A phenylalanine near the end of a helix was the landmark of this site on the target, a DUF1801 domain-containing protein from an unclassified Ideonella. The starting design, a 63-residue minibinder, gathered several side chains around that ring and laid its first and third helices against the target helix.

Target sequence: MRAGTRSKALVGAWLDFQPPAQREVAQALRAAVREVEPELGEAIRWGQLVFLWGGSPLLAIAPHRGHVNLQVFNGHQLSAGLLPPDPSGRPGPRSLRCRLQQPVDTPHVRDIVRASVARARETGLGRPAAPAEGQATPGTGPAIDAGAADGPDDSA

Starting binder: SEEHRLLMPPDLSRAEMVRKMRAHLRRELGIPPGDEAANEAPALKALVREVAEELWQQFKERQ

Predicted structure:
Amino acid sequence: MRAGTRSKALVGAWLDFQPPAQREVAQALRAAVREVEPELGEAIRWGQLVFLWGGSPLLAIAPHRGHVNLQVFNGHQLSAGLLPPDPSGRPGPRSLRCRLQQPVDTPHVRDIVRASVARARETGLGRPAAPAEGQATPGTGPAIDAGAADGPDDSA
Amino acid sequence: SEEHRLLMPPDLSRAEMVRKMRAHLRRELGIPPGDEAANEAPALKALVREVAEELWQQFKERQ
Repeated sequence: MRAGTRSKALVGAWLDFQPPAQREVAQALRAAVREVEPELGEAIRWGQLVFLWGGSPLLAIAPHRGHVNLQVFNGHQLSAGLLPPDPSGRPGPRSLRCRLQQPVDTPHVRDIVRASVARARETGLGRPAAPAEGQATPGTGPAIDAGAADGPDDSA
Repeated sequence: SEEHRLLMPPDLSRAEMVRKMRAHLRRELGIPPGDEAANEAPALKALVREVAEELWQQFKERQ
């Protein structure tokens, strides 16, 4: 069984159940996340598409009636200006609200994902799930240690 | 109210969930549409049931 076959089927069905406008936004968000960090695990939890860093939730796509949120679980750790602030300043998730029937700001999403992954790597939240056998070799990612970093070339 | 998270469509049955999941798993496994022997394989049927049940529980119970 290819790694990720089960989760890809689960995610595909979950997307099929979304209304078309939410599905389009969710698919664009997912594509942007996977472009930046293809090794993030995917699961459906709390009715949302959750991206996992070493088994821990890092990001999620949460459809709502009027929009779709990108939840960033380590959002408090990111640079000011990437995500709307929480007025309380409490640690925890921050969200990017994506309006329906409008293009997703893909460059902005990629910046958020890069920052979120970089912080997860720095704080030791575990490492990305290993690639599946058969389709991905241990060196399919960057020429760096698979457990160190996927974004930076020079290994953090 | 507009912040309310979407729920599974109320007319979605468990049988439909299984059928959609089977379609996705066939695509992920690279099974051609006409390969009836692969479609009837017990291992595929078991996987379809397991994954469909997981998704069903995520939506039906909601916690």

The phenylalanine was target Phe17. Before it ran a nonpolar strip of Ala9, Leu10, Ala13 and Trp14, flanked by Arg6 and Asp16, and two other stretches of the target, around Trp46 and His64, lay nearby. All structures and outcomes here were computed, and none was measured by experiment. Each mutant was made from, and compared with, the best design so far, the incumbent.

## Asparagine at 16

The first mutant put asparagine in place of Glu16, a residue of the binder's first helix with no steady target contact. The change was predicted to enhance affinity greatly over the start, and this mutant became the incumbent. Asn16 rested against target Phe17. The gain may have come from that contact, or from removing a negative charge near the ring and target Asp16.

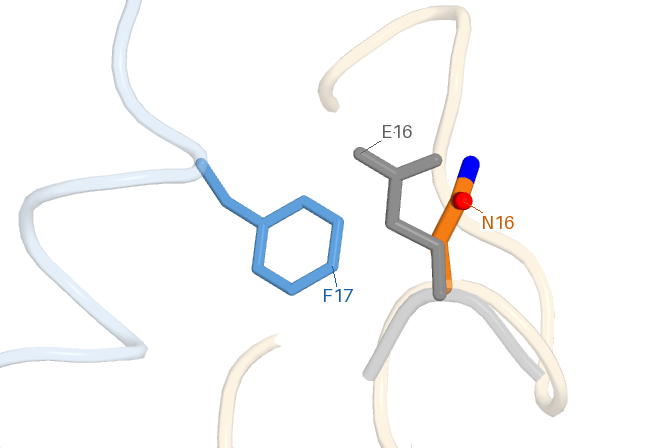
Asparagine (orange) in place of Glu16 (gray) beside target Phe17 (blue), with the old binder laid onto the new pose. The close-ups each come from a single predicted structure, whose polar contacts are dashed; only those that persist from model to model count as bonds in the text.

## Isoleucine at 55

Leu55, in the binder's third helix, touched target Leu10, Ala13, Trp14 and Ile44. With isoleucine in its place, predicted binding was judged far worse than the incumbent's. Ile55 reached only Leu10, and binder Phe59 lost target Phe17. Branching closer to the backbone probably kept the side chain from spanning the nonpolar strip.

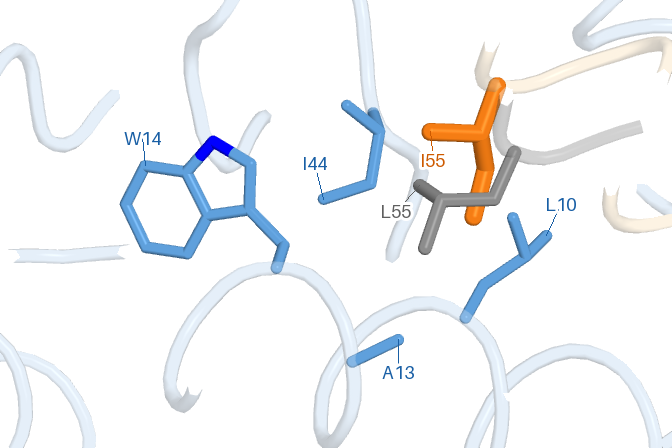
Isoleucine in place of Leu55, with target Leu10, Ala13, Trp14 and Ile44.

## Asparagine at 62

Next came asparagine in place of Arg62, which lay near the binder's C terminus against target Trp46. The modelled affinity exceeded the incumbent's, and the change was kept. Asn62 touched both Trp46 and target Gly47, so a shorter, neutral side chain may have fitted this loop more comfortably.

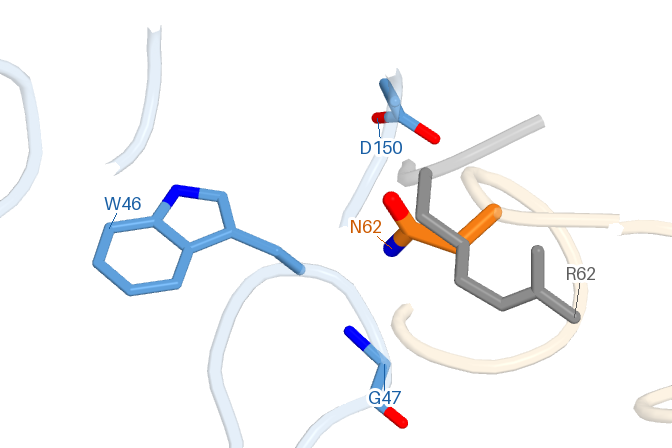
Asparagine in place of Arg62, with target Trp46, Gly47 and Asp150.

## Isoleucine at 27

Arg27, in the binder's first helix, had no lasting contact with the target. With isoleucine in its place, binding was expected to be better, and this mutant took over. Ile27 made no steady contact either, but the pose shifted: binder Leu7 gained a backbone hydrogen bond with target Pro63, and binder Glu54 met target Leu10. The effect was presumably indirect.

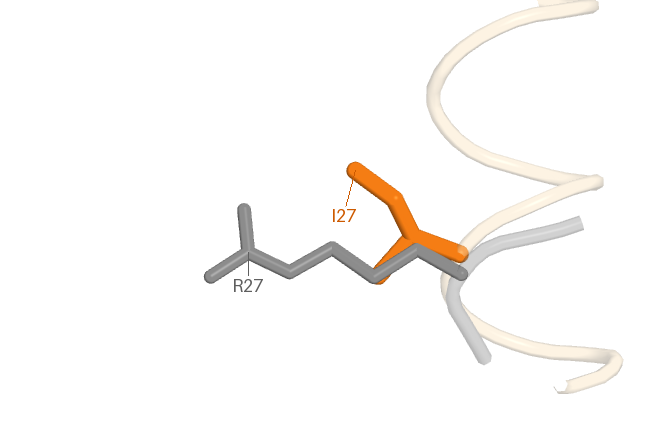
Isoleucine in place of Arg27, with no target residue near enough to draw.

## Tyrosine at 58

Binder Gln58 lay against target Ile44 and Arg45 and hydrogen-bonded to the backbone of Trp46 and Gly47. For tyrosine in its place, the computed result was a large loss of binding relative to the incumbent. The complex could not be modelled with confidence. A bulky ring probably could not reproduce the amide's bonds to the target backbone.

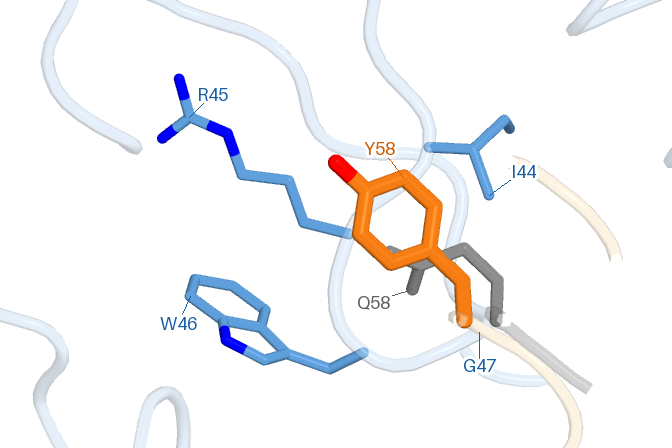
Tyrosine in place of Gln58, with target Ile44, Arg45, Trp46 and Gly47.

## Aspartate at 29

Leu29, in the binder's first helix, touched target Met1 and Thr5. Aspartate in its place was predicted to reduce affinity sharply. No reliable pose emerged, but a carboxylate is costly to shield from water and would likely be a poor substitute for leucine's packing.

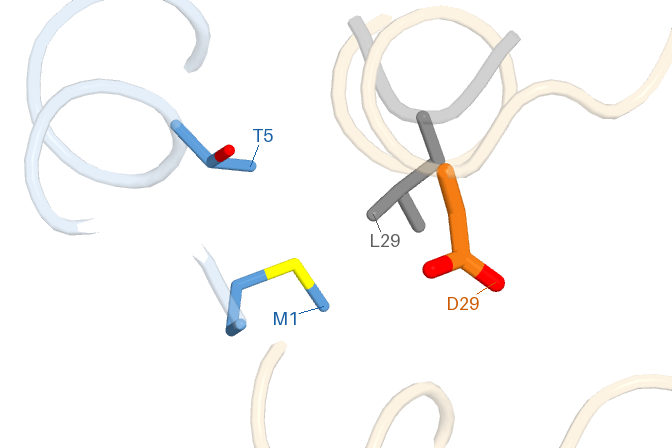
Aspartate in place of Leu29, with target Met1 and Thr5.

## Arginine at 20

This mutant carried arginine in place of Lys20, which lay across target Asp16 and Phe17. Its predicted binding was judged worse than the incumbent's. Arg20 kept the Phe17 contact and formed a salt bridge with Asp16, so the contacts did not explain the loss.

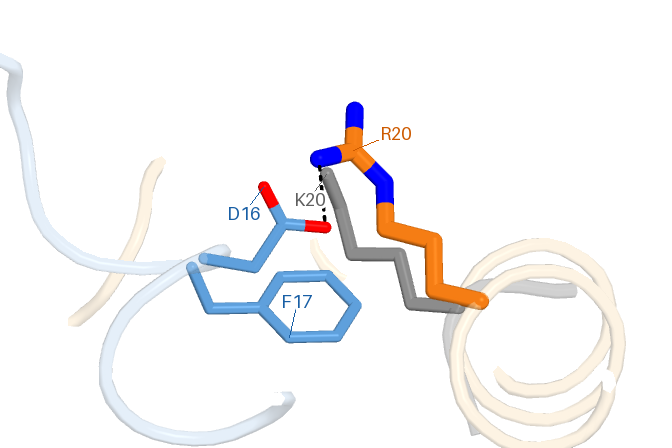
Arginine in place of Lys20, with target Asp16 and Phe17.

## Glutamate at 7

Leu7, in the binder's N-terminal loop, touched target Pro19, Gln22 and His64, besides its backbone bond to Pro63. The modelled affinity with glutamate in its place about equalled that of the incumbent, which stayed. Glu7 held no steady contact, but in a shifted pose binder Leu6 took over Pro19 and Gln22, and binder His4 paired its backbone with that of target Arg65. The loop apparently compensated by rearranging.

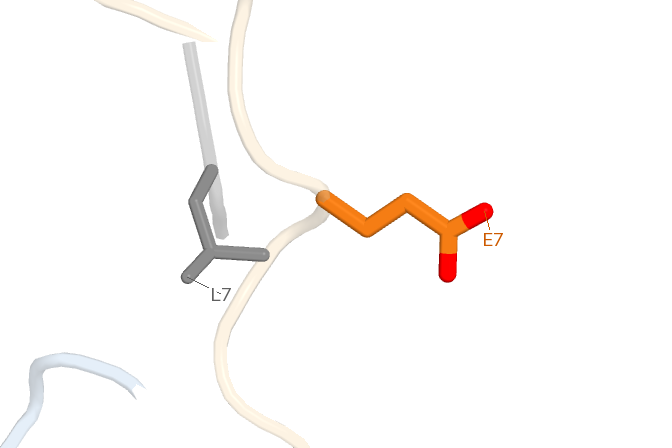
Glutamate in place of Leu7, with the old binder laid onto the new pose and no target residue near enough to draw.

## Tryptophan at 50

Glu50, in the binder's third helix, only grazed target Arg6. With tryptophan in its place, binding was expected to be much poorer. Trp50 did lie against Arg6, but that evidently was not enough. The glutamate may have offered a useful attraction to the arginine at a distance, or the indole may have been too bulky.

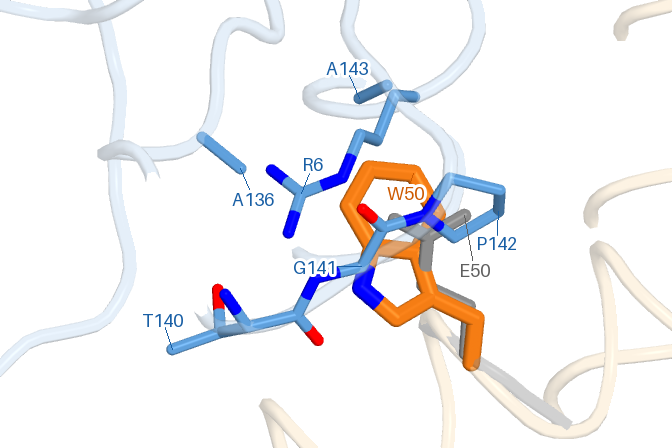
Tryptophan in place of Glu50, with target Arg6, Ala136 and Thr140 to Ala143, and the old binder laid onto the new pose.

## Aspartate at 51

Binder Val51 sat against target Arg6 and Leu10. For aspartate in its place, the computed result was a loss of binding relative to the incumbent. Asp51 still touched Leu10 and formed a salt bridge with Arg6, while binder Glu54 lost both its own bridge to Arg6 and its Leu10 contact. One ion pair seemed to have displaced another, at the price of a charge beside a leucine.

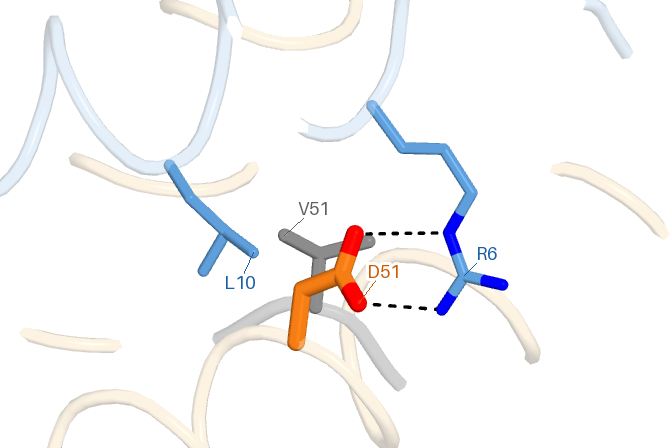
Aspartate in place of Val51, with target Arg6 and Leu10.

## Tryptophan at 2

Glu2, near the binder's N terminus, had no settled target contact. Tryptophan in its place was predicted to leave affinity about the same, and was not kept. Trp2 merely brushed target His67 and Arg97, and the pose shifted at the expense of some loop contacts. Those contacts again appeared to be dispensable.

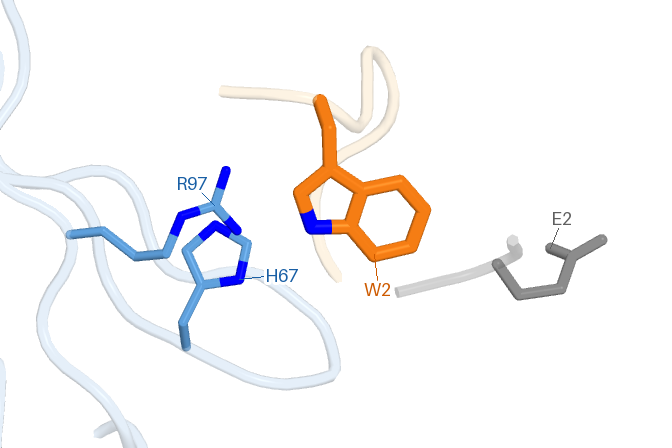
Tryptophan in place of Glu2, with target His67 and Arg97, and the old binder laid onto the new pose.

## Tryptophan at 21

Met21, in the binder's first helix, covered target Ala9, Leu10 and Ala13. With tryptophan in its place, predicted binding was judged far worse. The binder could not be placed with confidence. Small alanines let two helices approach closely, which probably left no room for a rigid indole.

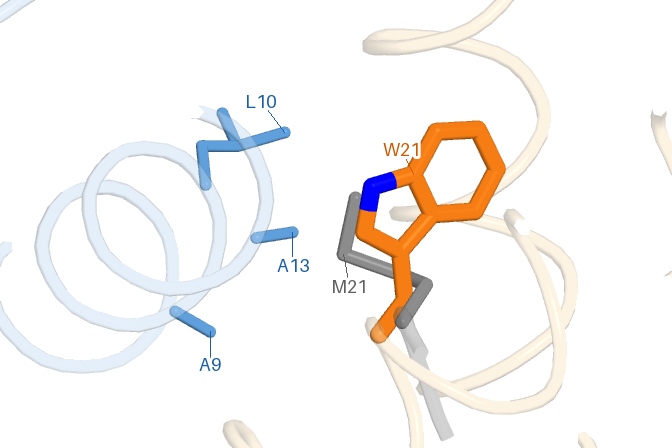
Tryptophan in place of Met21, with target Ala9, Leu10 and Ala13.

## Glutamine at 55

Glutamine went in place of Leu55, which at this stage touched target Leu10, Ala13 and Trp14. The modelled affinity trailed the incumbent's by a wide margin. There was no trustworthy pose to inspect, but a polar amide would likely find few partners on that strip. Together with the isoleucine mutant, this suggested that both leucine's shape and its nonpolar character mattered.

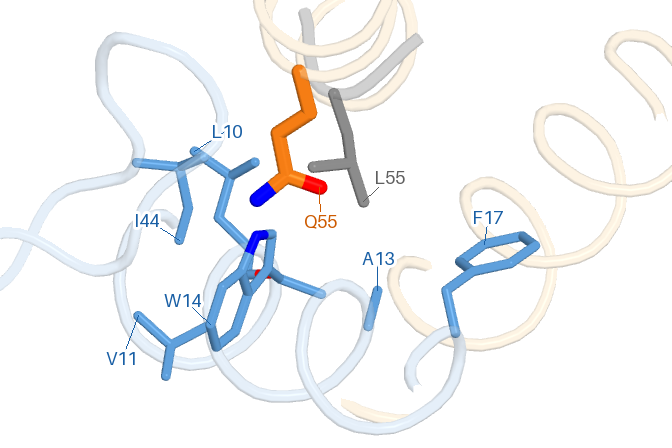
Glutamine in place of Leu55, laid onto the earlier design's pose, with target residues including Leu10, Ala13, Trp14 and Phe17.

## Glutamate at 21

Another mutant put glutamate in place of Met21, over target Ala9, Leu10 and Ala13. Binding was expected to be far poorer, and the model settled on no dependable arrangement. Glutamate is close to methionine in size, so the likelier trouble was burying a charge against nonpolar side chains.

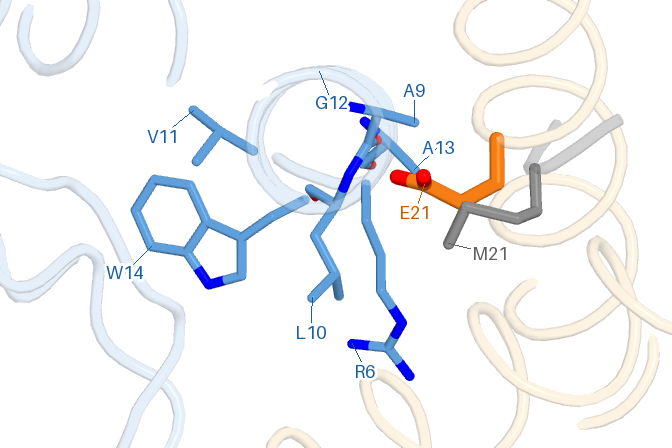
Glutamate in place of Met21, laid onto the earlier design's pose, with target Arg6 and Ala9 to Trp14.

## Serine at 52

Ala52, in the binder's third helix, made no steady target contact. For serine in its place, the computed result was a gain in binding, and the mutant became the incumbent. Ser52 also stayed off the target, although binder Leu55 now reached target Phe17. A small adjustment of the helix was possible, but the contacts gave no direct explanation.

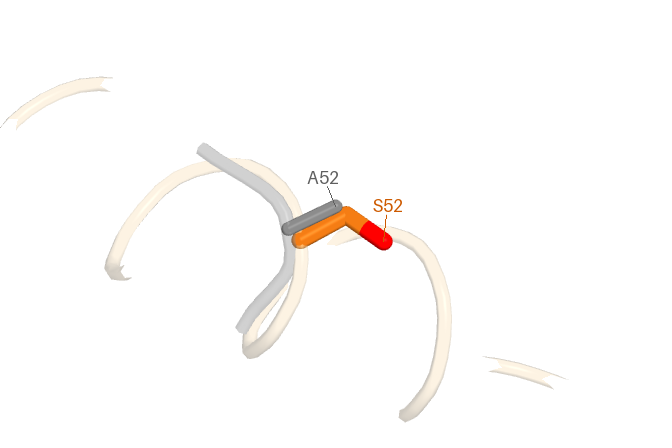
Serine in place of Ala52, with no target residue near enough to draw.

## Alanine at 16

Binder Asn16 rested on target Phe17. Alanine in its place was predicted to roughly preserve affinity, and asparagine stayed. Ala16 touched the same ring, which suggested that the earlier gain owed more to removing glutamate than to anything particular about the amide.

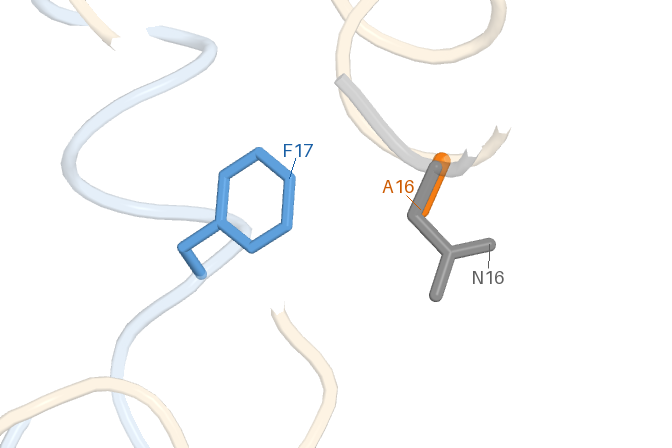
Alanine in place of Asn16, with target Phe17.

## Phenylalanine at 16

Phenylalanine then went in place of Asn16, the same neighbour of target Phe17. Its predicted binding was judged worse than the incumbent's. The two rings met, but the pose shifted, and binder Leu6 left target Gly47 and Gln48 for Arg65. A large side chain may have crowded the other binder residues around Phe17.

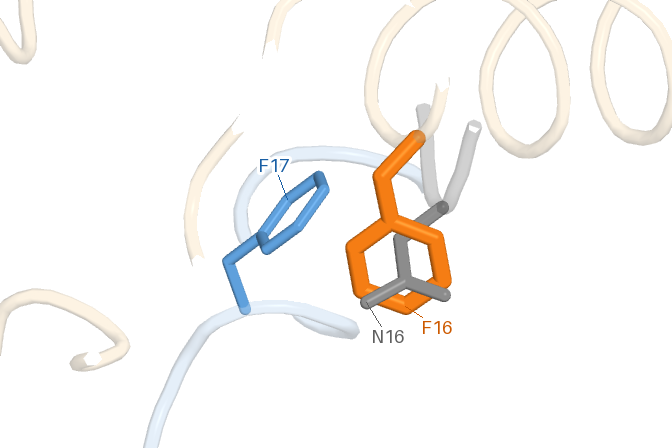
Phenylalanine in place of Asn16, with target Phe17.

## Glutamine at 62

In the incumbent, binder Asn62 touched target Trp46. The modelled affinity with glutamine in its place was about equal, and the change was not adopted. Gln62 lay against target Gly47 instead, so either neutral amide seemed acceptable at this edge of the interface.

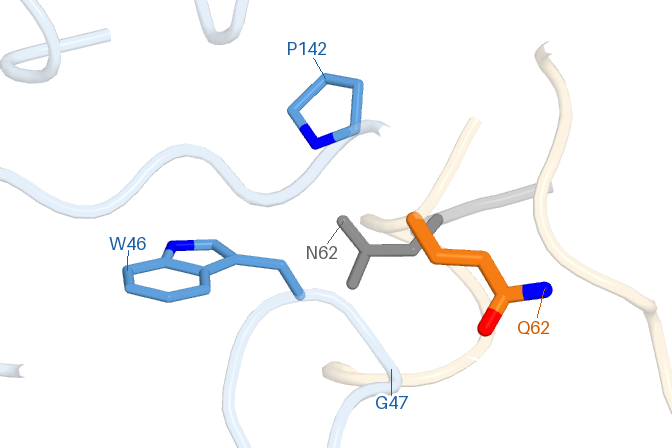
Glutamine in place of Asn62, with target Trp46, Gly47 and Pro142.

## Leucine at 21

Leucine went in place of Met21, which spanned target Ala9, Leu10 and Ala13. Binding was expected to be much poorer. Leu21 kept Leu10 and Ala13 but missed Ala9, as did binder Glu28. Being nonpolar was apparently insufficient, and methionine's slender, flexible chain probably fitted where a branched one could not.

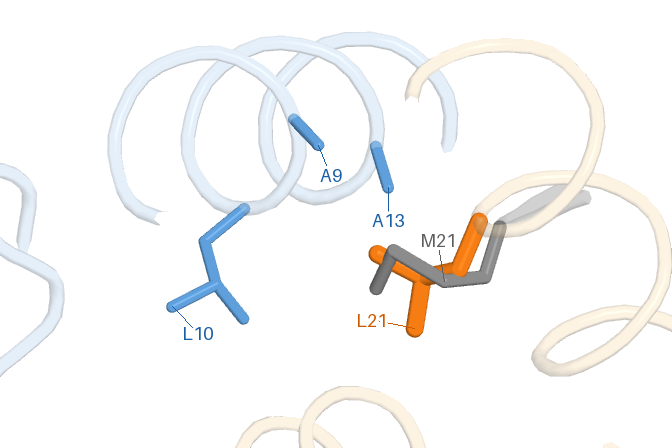
Leucine in place of Met21, with target Ala9, Leu10 and Ala13.

## The resulting design and the site's preferences

The best design was the Ser52 mutant, which also carried Asn16, Ile27 and Asn62. It was predicted to bind far better than the start, and its interface was modelled with confidence.

Final binder: SEEHRLLMPPDLSRANMVRKMRAHLRIELGIPPGDEAANEAPALKALVREVSEELWQQFKENQ

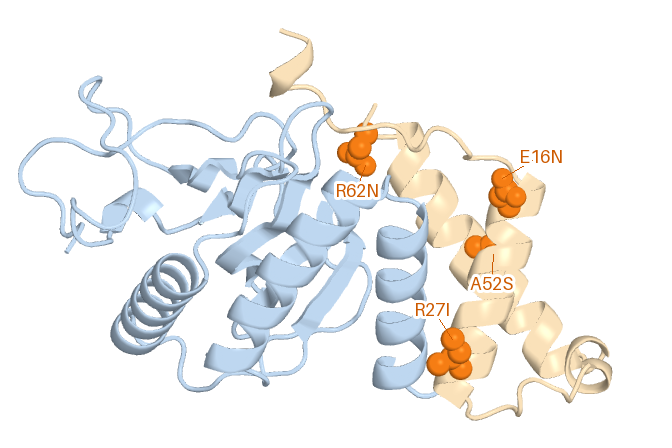
The final complex, with the target pale blue, the binder pale orange and the side chains that differ from the start as orange spheres.

The predictions favored closely fitted nonpolar side chains against the target helix: methionine at binder position 21 over target Ala9, Leu10 and Ala13, and leucine at 55 over Leu10, Ala13, Trp14 and Phe17. Even conservative replacements at those positions fared far worse. Binder Leu29 and Val51 extended that surface, and both were preferred to aspartate. Binder His24 hydrogen-bonded to target Gly12 and Asp16, and binder Phe59 lay on target Trp14 and Phe17, but neither was varied.

Around this core, the predictions favored binder Gln58 for bonding to the target backbone, Glu50 and Glu54 near target Arg6, lysine over arginine at 20, a small neutral residue at 16 and a neutral amide at 62. Binder Ile27 and Ser52 appeared to help indirectly, while positions 2 and 7 tolerated the changes tried. The things to avoid were charged or polar groups on the nonpolar strip, large aromatics at binder positions 16, 21, 50 and 58, and any assumption that a new salt bridge alone would improve predicted binding.